The target, a glutaredoxin family protein from Actinomycetota: MSELIFVTTDNCELCKKAENKIKFLKPFYQIREVDVQEDHKEFLLRVPVLIKNNKVIEEGIFSRLRVLINLFF

The starting binder, a nanobody (VHH): QLQLVESGGGLVQPGGSLRLSCEASGFTFSTPDVGWYRQAPGKQRELVAFIDTGGDTVSADSVKGRFTISRDNAKNTVYLQMNSLRPEDTAIYYCAAIYKDGGDSDVYWGKGTPVTVSS

The site was a mostly helical surface where the target's hydrophobic F24, F28, L65, L68, I69, F72 and F73 lay alongside the basic K23 and R64. Every structure and binding effect here was computed rather than measured, so treat them as predictions, however believable they look. Numbering runs sequentially along each chain and follows no antibody scheme.

At the start, the binder's framework residues Y37, R45 and W109 surrounded target F28, while L47 rested on target L68 and F72, and K64 on F73. In CDR2, F50 lay against target R64 and L68, and V58 against L65, L68 and I69. D33 in CDR1 formed a salt bridge with target R64. In CDR3, I98 and V107 covered target F24, I98 also leaned on R64, and S105 hydrogen-bonded to K23 and R64.

Round 1 changed D to W at position 52 and S to F at position 59, both in CDR2. Should this pair be adopted, the prediction went, the target would be held more weakly. D52 had only grazed target L65, and S59 target F73. Aromatics beside hydrophobic residues can add buried surface, but they need room, and these may have lacked it. The variant had no reliable pose to check that against. The starting design remained the template, meaning the best design so far, on which each round was built.

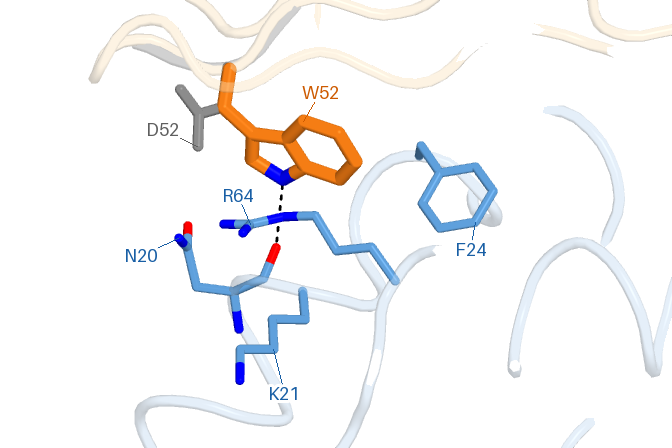
D to W at position 52 near target N20, K21, F24 and R64, with the old binder overlaid on the new pose (old side chain gray, new orange, target residues blue). Only one of the repeated predictions is pictured each time, with dashes for its possible hydrogen bonds; only those that persist from model to model count as bonds in the text.

Round 2 changed D to L at position 33 and S to F at position 105. With these in place, the binder was predicted to underperform the template. Both original residues had made polar contacts with target R64, which neither a leucine nor a phenylalanine side chain can reproduce. That was a plausible cost, although the new binding geometry was uncertain and neither change could be blamed alone.

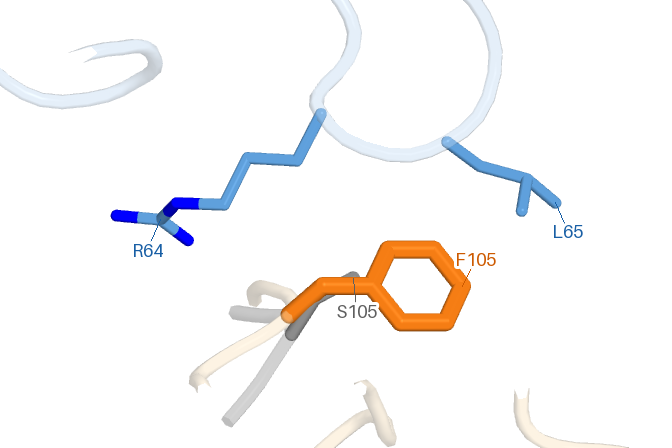
S to F at position 105 with target R64 and L65, the old binder superposed on the new pose.

Round 3 changed D to I at position 56 in CDR2 and S to I at position 105. This variant showed reduced binding in the prediction. D56 had made only glancing contact with target L65, whereas S105 had been hydrogen-bonded to the target. The complex could not be placed with confidence, so I can only infer that any hydrophobic gain failed to pay for the polar groups removed.

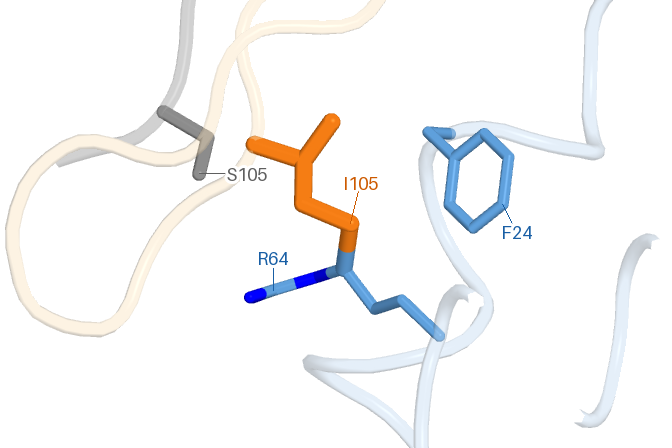
S to I at position 105 with target F24 and R64, the old binder laid over the new pose.

Round 4 changed I to E at position 98 and S to Y at position 105. Predicted affinity declined from the template's. I98 had lain against target F24 and R64. A glutamate could in principle pair with the arginine, but it would also put a charge against a phenyl ring, where shedding water is costly. Without a dependable pose, that effect could not be separated from the tyrosine's bulk.

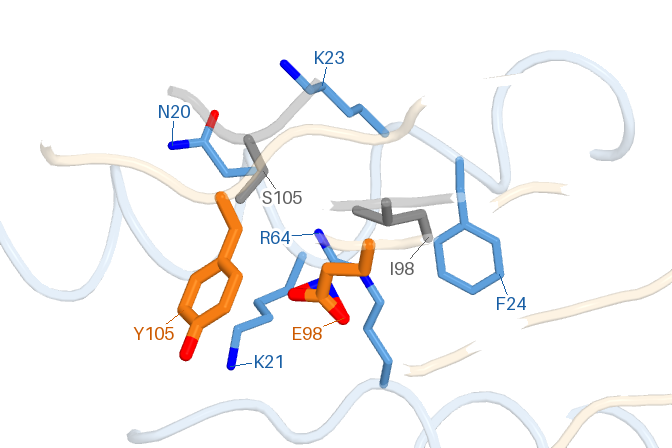
I to E at position 98 and S to Y at position 105, with target N20, K21, K23, F24 and R64.

Round 5 changed only S to E at position 105. After this change, the binder was expected to bind about as before, and the template stayed. The backbone hydrogen bond with target K23 survived, and the hydrogen bond to R64 became a salt bridge. So the position could take a longer polar side chain, though the ion pair apparently offered little over the bond it replaced.

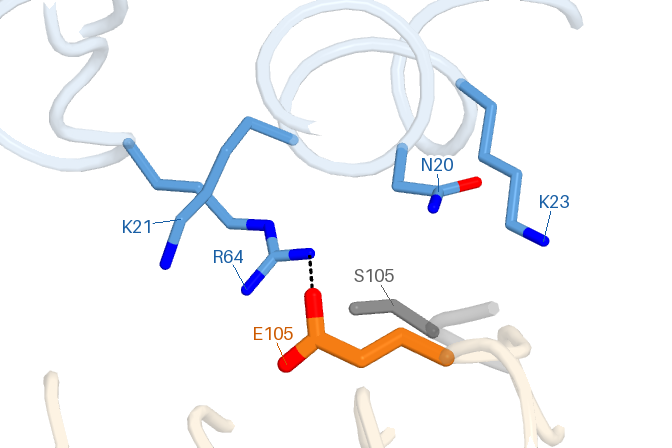
S to E at position 105, with target N20, K21, K23 and R64.

Round 6 changed V to L at position 58 and S to T at position 105. The computed verdict was an impaired binder. V58 had sat among target L65, L68 and I69, and S105 against K23 and R64. Both swaps look conservative, but leucine reaches farther than valine, and threonine adds a branch next to the backbone. Either might have spoiled a close fit, and no trustworthy structure emerged to say which.

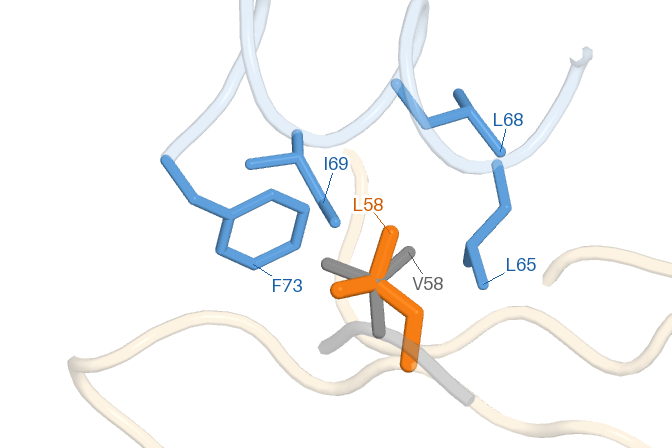
V to L at position 58, with target L65, L68, I69 and F73.

Round 7 changed V to S at position 58 alone. Were it adopted, the target was predicted to be held more weakly. The new pose was unresolved, but here the loss belonged to a single change. Serine is smaller and polar, and presumably could not replace valine's packing against the target's L65, L68 and I69.

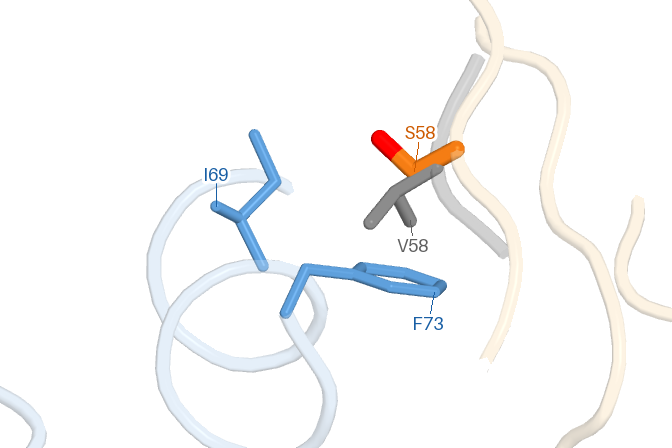
V to S at position 58 with target I69 and F73, the old binder overlaid on the new pose.

Round 8 changed G to D at position 103 in CDR3. With it in place, the binder far outperformed the template in predicted binding, and became the new template. The glycine had hardly reached target N20, whereas D103 made a backbone hydrogen bond with it. Farther off, binder R45 gained a hydrogen bond to the backbone of target P27, F50 picked up target F24, and L47 shifted from target L68 to F28. Replacing a glycine restricts a loop's freedom, so the benefit may have come from a better-ordered CDR3 more than from the charge.

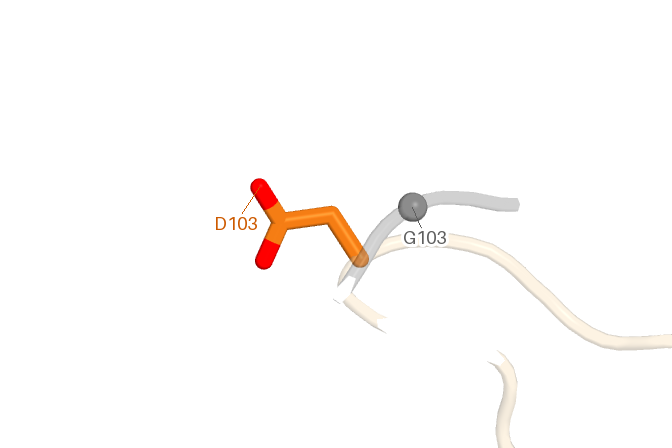
G to D at position 103, with no target residue near enough to be drawn.

Round 9 changed K to D at position 100, also in CDR3. The variant showed essentially unchanged predicted binding and was not kept. K100 had no lasting contact, while D100 formed salt bridges with target K21 and R64, and binder S105 reached the backbone of target N20. However, binder R45 lost its bond to target P27, L47 moved back to target L68, and D103 came close to the like-charged target E13. The gains and costs may simply have cancelled.

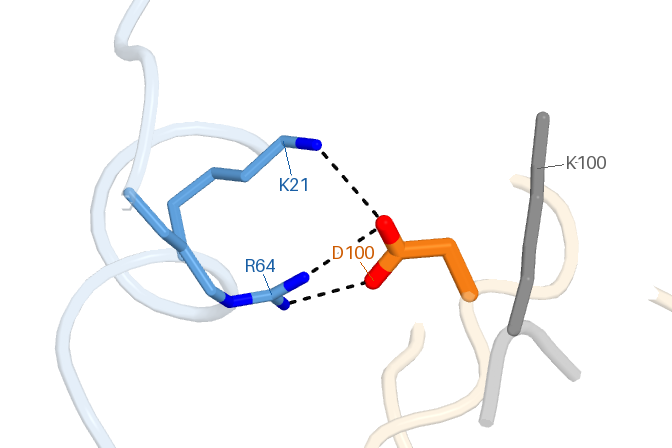
K to D at position 100, with target K21 and R64.

Round 10 combined K to D at position 100 with V to T at position 107. Predicted affinity improved over the template, and both changes were carried forward. D100 again bridged target K21 and R64, with much the same shifts elsewhere. V107 had packed against target F24, which T107 only brushed. Comparison with round 9 pointed to the threonine as the difference, at least alongside D100, but the contacts did not explain why it helped.

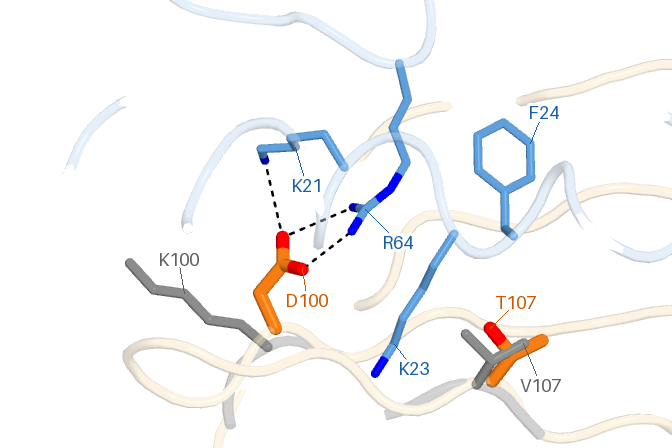
K to D at position 100 and V to T at position 107, with target K21, K23, F24 and R64.

Round 11 changed D to Y at position 33 and S to Y at position 105. After these changes, the binder was expected to bind far more loosely. In the template, D33 paired with target R64 and S105 hydrogen-bonded to N20 and K23. The variant gave no convincing pose. Removing a charge partner while forcing large rings into positions held by small polar residues seemed a likely cause.

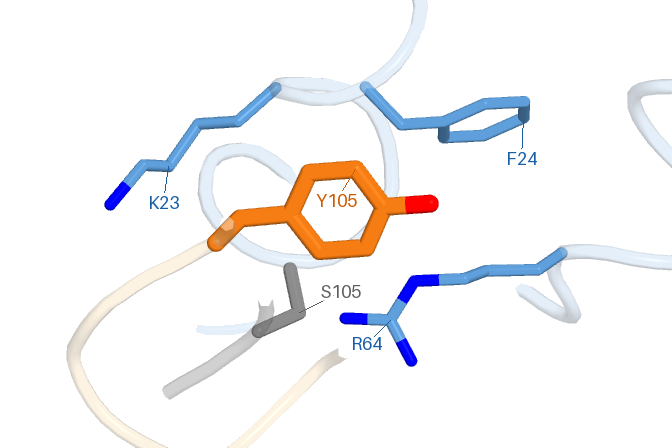
S to Y at position 105 with target K23, F24 and R64, the old binder superposed on the new pose.

Round 12 changed F to Y at position 50 and D to S at position 104 in CDR3. The modelled verdict was a roughly equivalent binder, so the template stood. Y50 kept the contact with target L68 but not R64, and S104 gave up a salt bridge with target K23 for a faint touch on N20. Meanwhile, binder D100 settled against target R64 and G102 gained a backbone hydrogen bond with target K17. Either the lost contacts were worth little or the new ones compensated.

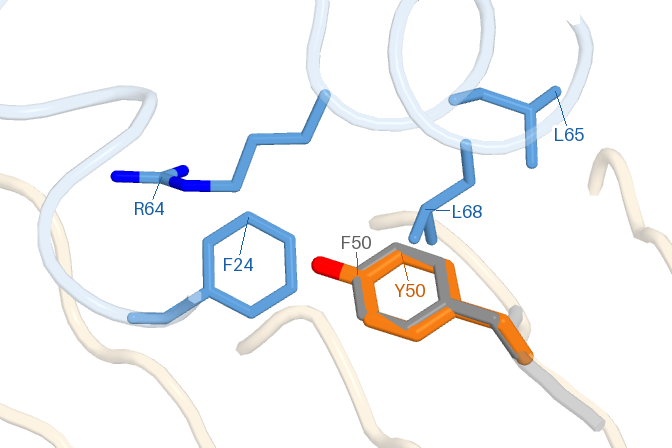
F to Y at position 50, with target F24, R64, L65 and L68.

Round 13 changed D to Y at position 103 and D to E at position 106, both in CDR3. Should they be adopted, the calculation said, the target would be held more tightly, and this became the template. Y103 lay against target K17, giving up the aspartate's backbone bond to N20 but also its unfavorable approach to target E13. Binder D100 added a hydrogen bond to target N20 and packing against R64. Position 106 made no stable contact before or after, which made the tyrosine the likelier contributor, though it was not tested alone.

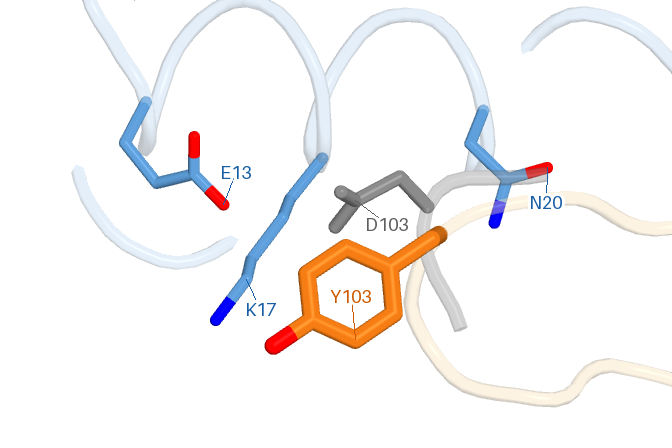
D to Y at position 103, with target E13, K17 and N20.

Round 14 changed D to L at position 33 and D to N at position 104. With both in place, the binder fell far below the template in predicted binding. The aspartates had formed salt bridges with target R64 and K23, respectively, and the variant could not be positioned reliably. Since round 12 had tolerated losing D104, I would suspect position 33 first, bearing in mind that it was only changed in pairs.

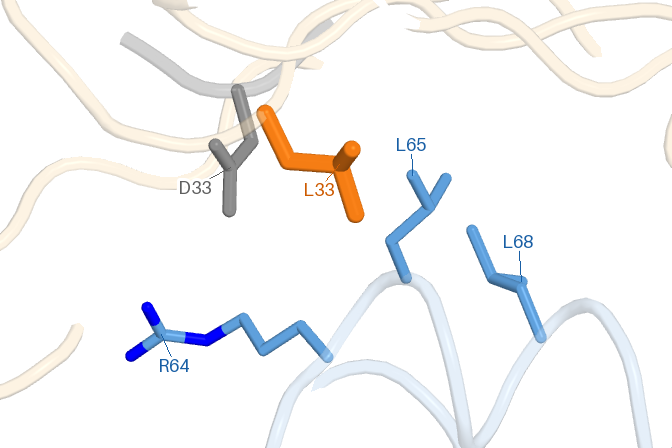
D to L at position 33, with target R64, L65 and L68.

Round 15 changed Y to Q at position 103 and S to Q at position 105. This variant showed reduced computed binding. Q103 made a backbone hydrogen bond with target N20 but lost the ring's contact with K17. Q105 rested against target N20 and K23 without the serine's hydrogen bonds, and binder D100 lost its bond to N20 too. Staying polar was apparently not enough to preserve that network.

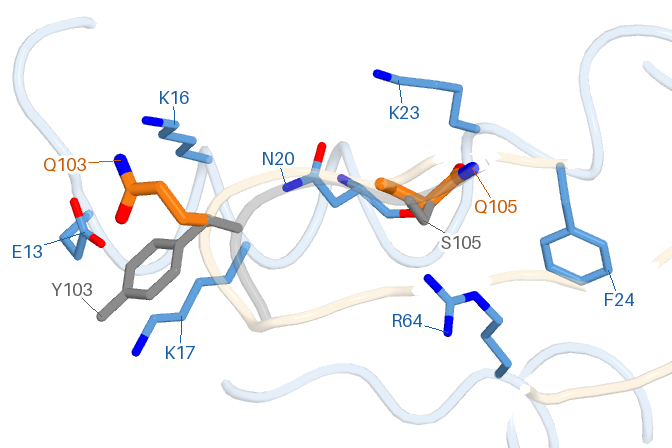
Y to Q at position 103 and S to Q at position 105, with target residues including K17, N20, K23 and R64.

Round 16 changed D to Y at position 100. Predicted affinity declined steeply from the template's. D100 had engaged target N20, K21 and R64, whereas Y100 barely reached N20. Binder Y103 also came off target K17 and S105 lost a hydrogen bond to N20, while F50 and D52 gained contact with target L65. Because introducing D100 had been neutral in round 9, this drop probably reflected disruption of the surrounding loop as well as the lost salt bridges.

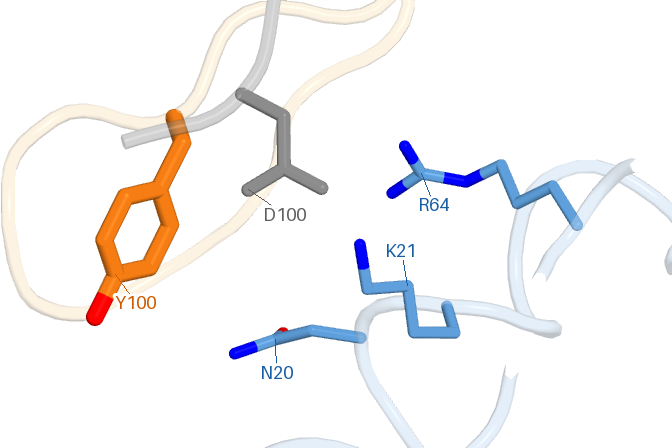
D to Y at position 100, with target N20, K21 and R64.

The best design overall came from round 13 and was predicted to bind far better than the start, with a confidently modelled interface. It carried K to D at position 100, G to Y at position 103, D to E at position 106 and V to T at position 107.

Its sequence: QLQLVESGGGLVQPGGSLRLSCEASGFTFSTPDVGWYRQAPGKQRELVAFIDTGGDTVSADSVKGRFTISRDNAKNTVYLQMNSLRPEDTAIYYCAAIYDDGYDSETYWGKGTPVTVSS

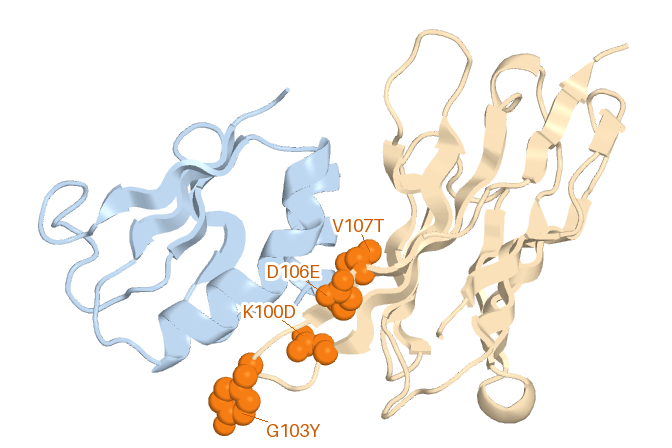
The whole final complex, with the target pale blue, the binder pale orange and side chains that differ from the start as orange spheres.

For this target, the predictions favored a hydrophobic face paired with well-placed acids. On the hydrophobic side, binder Y37, R45 and W109 surrounded target F28, though they were never varied. Binder L47, F50, V58 and A60 covered the target's L65, L68, I69 and F72 patch, and I98 covered F24. On the charged side, binder D33 and D100 converged on target R64, with D100 also reaching K21, while the bridge from D104 to target K23 looked more dispensable. The preferred CDR3 had tyrosine at 103 against target K17, threonine at 107 together with D100, and a hydrogen-bonding serine at 105, where glutamate was also tolerated in the starting design.

The clearest things to avoid were serine at 58 and tyrosine at 100, each predicted to weaken binding by itself. Paired changes also argued against removing the acid at 33, putting a charge at 98, or placing aromatic or branched residues at 105.